# Shaping a minibinder to a DUF4440 protein

How does a helical binder cover the face of a β-sheet? On this target, a DUF4440 domain-containing protein from Alphaproteobacteria, the strands present aromatic and aliphatic side chains among small residues, while nearby loops carry aspartates. A binder must bury the greasy surface without stranding a charge or an unpaired backbone group. All complexes here are modelled, and all binding outcomes are predictions drawn from them, not measurements.

Target sequence: MSKSVALLASALLGLSVLPASPALAADPAPAVGDLPSAGGAAVAEFRRQVDALYRMKEAAFARDDADTIVDRFYTRDAITFGPEGKPVIGREAFRDEYRNVVKIANVKVEPVATHVGTDAAWEWVNFRAFPKDKTQKPFTFIMLFVFAKKDGHWISGGDAYTVGEFPKAG

Starting binder, 84 residues: SFDREYDEFLDSFFERLFPDVFPRFAPPAPKNGKNGGEVERLEEEFIAGAQLYKEWAAKRNFSPDDVSEILSALPVFFILKLQQ

Structure prediction before any mutation:
Amino acid sequence: MSKSVALLASALLGLSVLPASPALAADPAPAVGDLPSAGGAAVAEFRRQVDALYRMKEAAFARDDADTIVDRFYTRDAITFGPEGKPVIGREAFRDEYRNVVKIANVKVEPVATHVGTDAAWEWVNFRAFPKDKTQKPFTFIMLFVFAKKDGHWISGGDAYTVGEFPKAG
Amino acid sequence: SFDREYDEFLDSFFERLFPDVFPRFAPPAPKNGKNGGEVERLEEEFIAGAQLYKEWAAKRNFSPDDVSEILSALPVFFILKLQQ
Repeated sequence: MSKSVALLASALLGLSVLPASPALAADPAPAVGDLPSAGGAAVAEFRRQVDALYRMKEAAFARDDADTIVDRFYTRDAITFGPEGKPVIGREAFRDEYRNVVKIANVKVEPVATHVGTDAAWEWVNFRAFPKDKTQKPFTFIMLFVFAKKDGHWISGGDAYTVGEFPKAG
Repeated sequence: SFDREYDEFLDSFFERLFPDVFPRFAPPAPKNGKNGGEVERLEEEFIAGAQLYKEWAAKRNFSPDDVSEILSALPVFFILKLQQ
């Protein structure tokens, strides 16, 4: 195992899957995809705010509106990892690519697995793209969003995505 | 050897991460022909990305549990990318 892989294994082994339910500290292991962490009201608030961010991003794609996405979805220092590139740092560096992609597709964001902490969260989604050119086929990314809460407001610290699709539950 | 143990840990971790979609979602096997230079590049990209998110988190005074959860989710992405 490389040093990088060993560091990852140590972090994963030491920290993953602990339940965050204070009333039942000896609870069954949490569902990894929606680990209990914050109280139910805080998780519901996360869901409302982040769904609104997703709906805003979807509507902005439909309007060819990259600037609303860049300015309202992301922290200034957000970081993204795409399938073919090195990390891109800072939301201003996202803007030109967003200006391109909003013209060529509509999107739908489908949450799959979620963790809501006190001031940080992550969520895996199917990020579905529907080309505006009807002769092209839809495609999907599996995408990890990272979120920060500041002054009661959730906003994304960026994402990591690659080609793929989680099957639907059920 | 140790890579096998790590892969077994990650398989268990995927089952816990994505219980509603497992076993239909499994990490793809590494592609045949992926060379050591490409694997090394992907590892370097991951290390750089993980460090960036560690610094991003540090600016926000997250609790230790919050930091740990953010950083623990990133290795899953790297493994998914490496195995394509």

The starting binder meets the site mainly through its second and third helices. Every swap is made in the binder, and each trial is compared with the working design, the best so far.

Trial 1. L17M, F25K, S72E and F77K give what is likely a far poorer binder than the working design. No reliable pose emerges. Binder F77 normally lies against target F81, W124, A160, Y161 and T162, so lysine would bring a charge into an aromatic patch. That is a plausible cause, although the swap at L17, which touches target V32 and W122, may contribute.

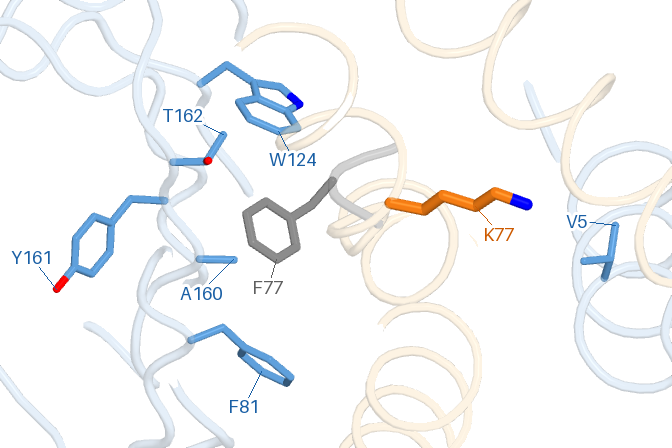
F77K near target F81, W124 and Y161, with the old side chain gray, the new one orange and target residues blue. These views use one predicted model apiece and draw its polar contacts as dashes; the text goes by what most predictions agree on, which may be fewer bonds.

Trial 2. The R60I, Q84N variant's affinity probably sinks far below that of the working design. The complex cannot be placed with confidence. Isoleucine cannot replace the salt bridge from binder R60 to target D77, and asparagine, shorter than Q84, may not reach its hydrogen-bond partners, target T162 and the V163 backbone. Either loss could matter.

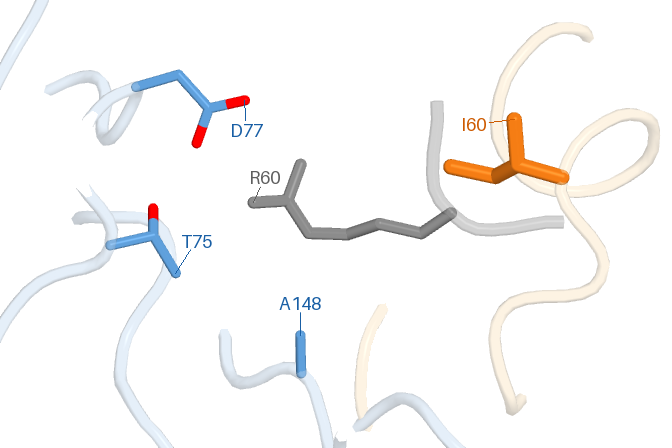
R60I near target T75, D77 and A148.

Trial 3. When Y6K, L17E, Y53F and D66H are applied, binding should weaken greatly. The model settles on no dependable pose. Binder Y53 hydrogen-bonds to the backbone of target I79, G157 and D159, and phenylalanine lacks its hydroxyl. Binder D66 bonds to the backbone of target T118, D119 and A120. Both polar anchors change while L17E puts charge at a hydrophobic contact, so the blame cannot be divided.

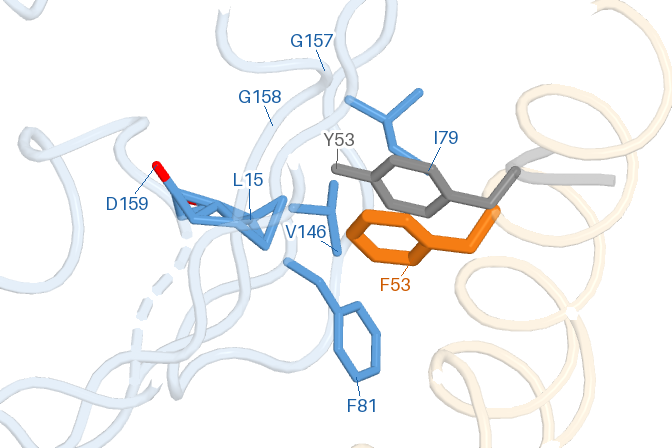
Y53F near target I79, F81, G157 and D159.

Trial 4. Introduced together, F2Y and L74Y are a large predicted setback. Binder L74 only grazes target L144, whereas the tyrosine rests against target F81 and A160, and the pose shifts. Position 2 has no lasting contact either way. The bulky ring may disturb the seating of helix 3; added contact need not mean better fit.

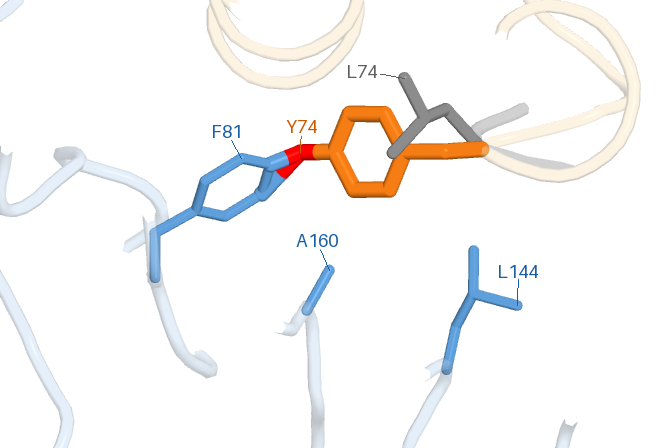
L74Y near target F81, L144 and A160.

Trial 5. Edited by R24Q and F62W, the binder is expected to bind much less strongly. No convincing pose remains. Binder R24 has no regular partner, but F62 fits against target D119, A120 and A148. The larger indole may overfill that spot, though it is not tested alone.

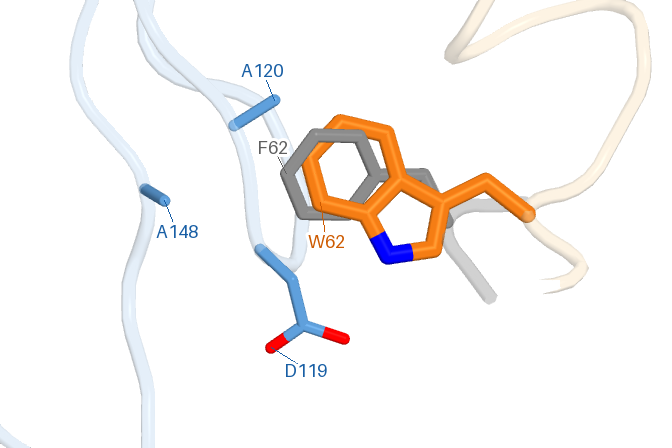
F62W near target D119, A120 and A148.

Trial 6. With Y6F and F9W, the binder is likely on par with the working design. The pose moves, but neither helix 1 position holds a contact with the target before or after, which may explain the tolerance. The starting sequence remains the working design.

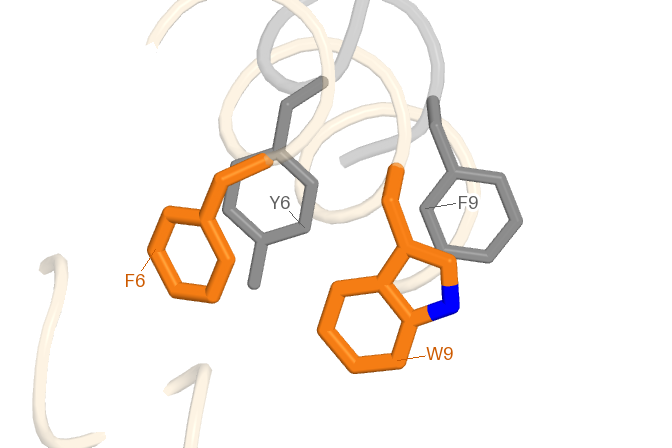
Y6F and F9W, with no target residue close enough to draw.

Trial 7. The L17H, F18Y, R60K, L80K variant's affinity probably falls below that of the working design. Binder K60 keeps the salt bridge to target D77, but K59 loses its own. H17 gives up target V32 and W122, Y18 loses a glancing contact, and K80 trades target W124 for F166. New contacts elsewhere, including binder V76 against target F166, apparently do not repay these losses.

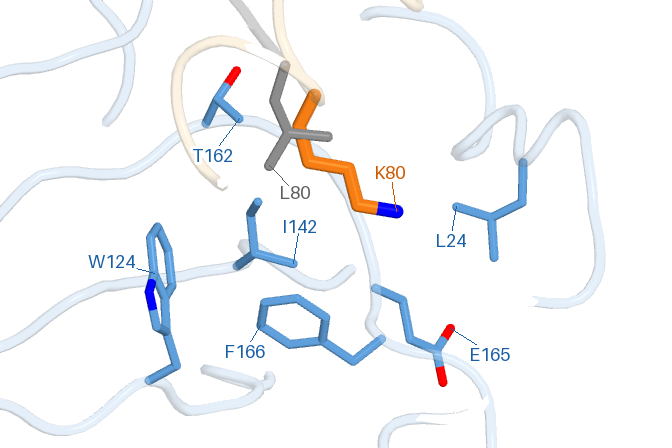
L80K near target W124, I142 and F166.

Trial 8. Once L17I and D66I are applied, the hold on the target should weaken sharply. The pose becomes uncertain. An isoleucine side chain cannot hydrogen-bond to the target's T118–A120 backbone as binder D66 can. Those bonds may outweigh the aspartate's repulsion from nearby target D119, but L17I clouds the inference.

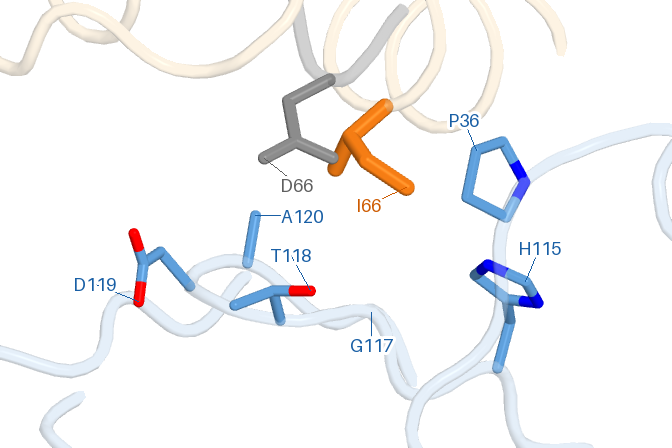
D66I near target T118, D119 and A120.

Trial 9. Introduced into this binder, E45Q and G49L are a large predicted improvement. Binder G49 scarcely reaches target F81, while leucine packs against the ring. Q45 keeps the contact with target G85 and also meets F81 in the shifted pose. Leucine probably fills a gap and steadies helix 2, and a neutral amide should cost less to bury than a carboxylate. The pair shares the credit and enters the working design.

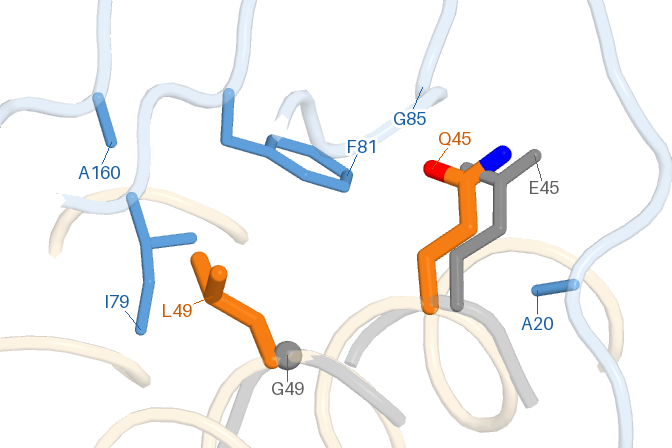
E45Q and G49L near target I79, F81 and G85.

Trial 10. Edited by L52A, I70V, A73I and Q84R, the binder is predicted to bind more strongly. Binder I73 adds target W124 to alanine's contacts with W122 and L144. The smaller V70 keeps target V146 but releases A120. Binder A52 retains only target I79, with binder A48 now meeting target P87, and R84 loses a hydrogen bond to the target V163 backbone. Fuller packing against the tryptophans may drive the gain, though no swap is isolated. All four are carried forward.

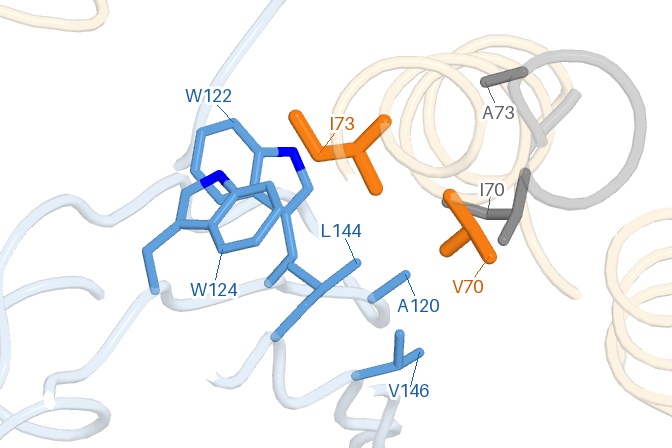
A73I and I70V near target W122, W124, L144 and V146.

Trial 11. E69K, F77Y, I79M and L82I likely make a much poorer binder than the working design. Binder K69 still touches target H115 but loses the glutamate's hydrogen bond to target W122 and its packing on V32 and L35. Binder M79 leaves target L8 and L12, and position 82 stays out of contact. Y77 keeps its neighbours and even adds a bond to the target Y161 backbone. The charge reversal is a reasonable suspect, but an unproven one.

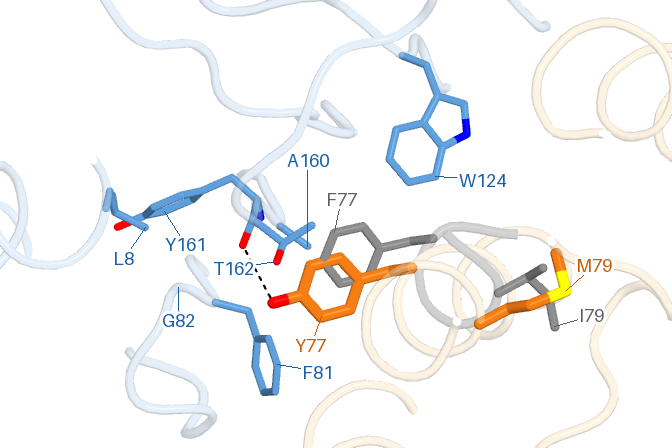
F77Y and I79M near target L8, F81, W124 and Y161.

Trial 12. The D7A, F9A, A52L, L80I variant's affinity probably stays level with that of the working design. Restored binder L52 regains target P87 and I89, and I80 adds target I142 to W124 and F166. Meanwhile binder A48 loses target P87, and binder E69 loses target L35. Positions 7 and 9 remain unengaged. Gains and losses may cancel, and the swaps are not kept.

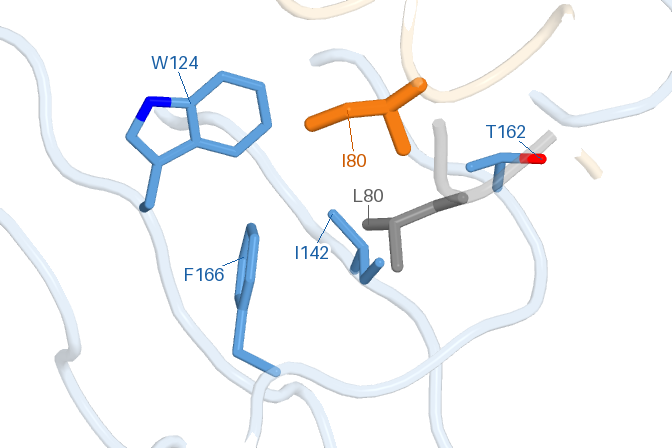
L80I near target W124, I142 and F166.

Trial 13. When L17T, Q45M, Y53N and E69L are applied, binding should weaken markedly. No trustworthy pose is found. Asparagine is probably too short to reach the target backbone as binder Y53 does, and leucine cannot accept the hydrogen bond from target W122. Q45M also alters a contact with target F81, whereas binder L17 is by now disengaged. The result fits trials 3 and 11 without singling out a swap.

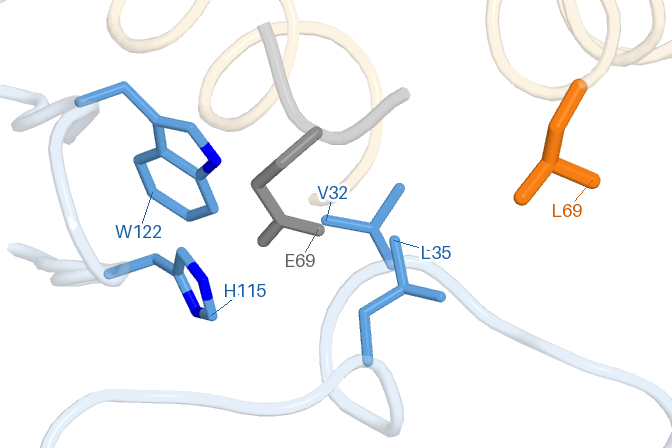
E69L near target V32, L35, H115 and W122.

Trial 14. Introduced together, F2Y, L17F, P28K and L74E are a severe predicted setback. The model yields no secure pose, and the old contacts explain little: of these positions, only binder L74 even brushes the target, at L144. A carboxylate beside that hydrophobic surface could be costly, or the binder's own fold may suffer.

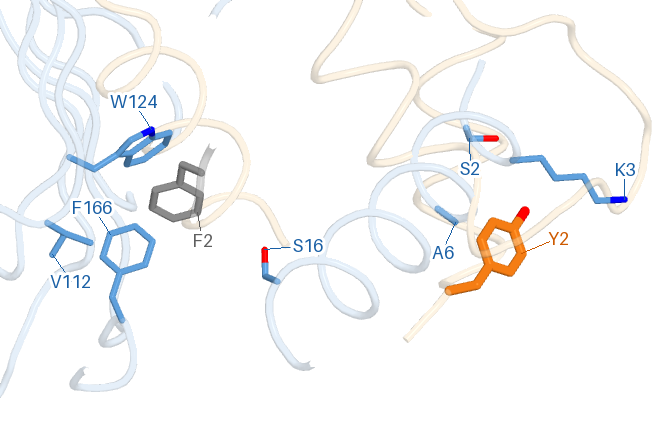
F2Y near target S2, K3, W124 and F166.

Trial 15. Edited by F13W and V39I, the binder is expected to bind about as strongly. Both swaps enlarge hydrophobic side chains that have no persistent target contact before or after. The modelled pose is different, however, so the tie need not reflect the same interface. The working design stands.

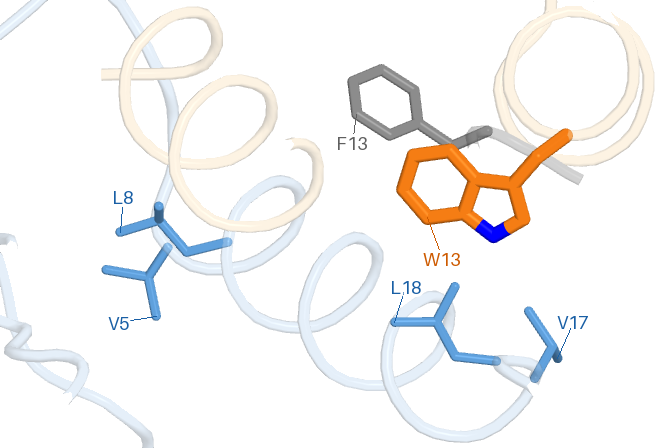
F13W near target V5, L8, V17 and L18.

Trial 16. With E8F, W56F, I79Y and L80D, the binder is likely far poorer than the working design. Binder F56 lacks the indole NH that bonds to target D77, and it loses target I79 and V146. Neighbouring binder Y53 loses its bonds to the target I79 and G157 backbone. Binder D80 abandons target W124 and F166, and Y79 leaves target L8 and L12. Position 8 makes no contact. Damage along both helices probably overwhelms a new bond from binder Q45 to target G85.

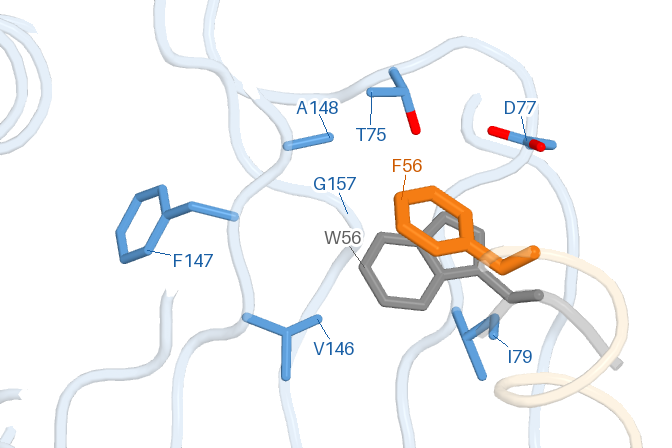
W56F near target D77, I79, V146 and A148.

Trial 17. The Y6I, D7V, I79L, L82M variant's affinity probably stays level with that of the working design. Only binder I79 has steady contacts to lose, with target L8 and L12, and leucine drops them. That packing therefore seems dispensable, and its loss alone is unlikely to explain trials 11 and 16. The swaps are not kept.

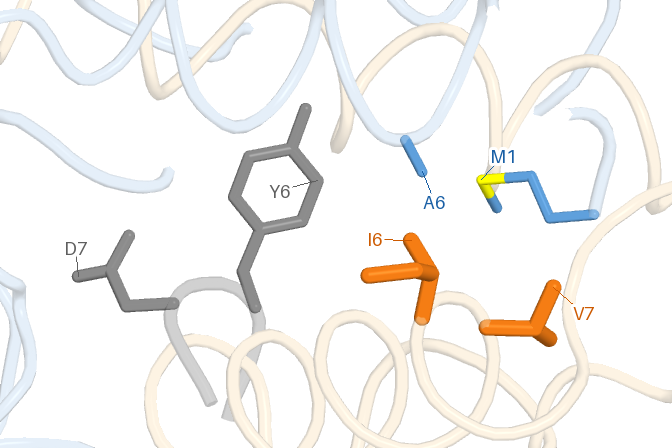
Y6I and D7V near target M1 and A6.

The best design comes from trial 10 and carries E45Q, G49L, L52A, I70V, A73I and Q84R. It is predicted to bind far better than the start, with a confidently modelled interface.

Final binder: SFDREYDEFLDSFFERLFPDVFPRFAPPAPKNGKNGGEVERLEEQFIALAQAYKEWAAKRNFSPDDVSEVLSILPVFFILKLQR

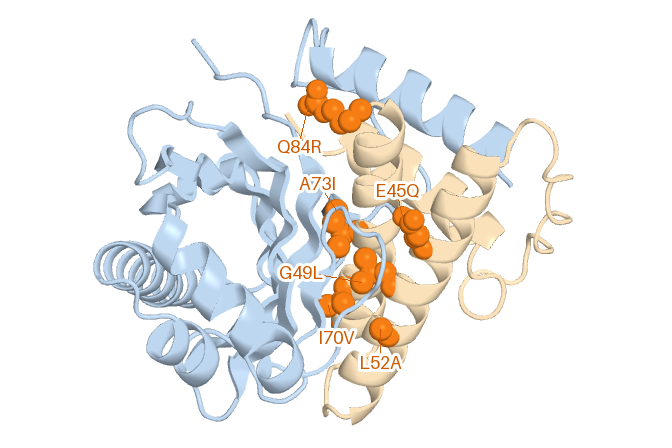
The final complex, with the target pale blue, the binder pale orange and side chains that differ from the start as orange spheres.

For this target, the predictions favor close hydrophobic packing held between polar anchors. Binder Q45 and L49 cover target F81, V70 meets target V146, and I73, F77 and an aliphatic residue at 80 gather around target W124. Binder F62 fits beside target A120 and A148. The anchors are binder Y53 and D66 for target backbone groups, W56 and a positive side chain at 60 for target D77, and E69 for target W122. Binder positions 6, 7, 9, 52 and 82 appear more forgiving.

Since swaps came in groups, the cautions are inferences. The predictions favor keeping those anchors, keeping charge out of binder positions 74, 77 and 80, and avoiding larger rings at 62 and 74.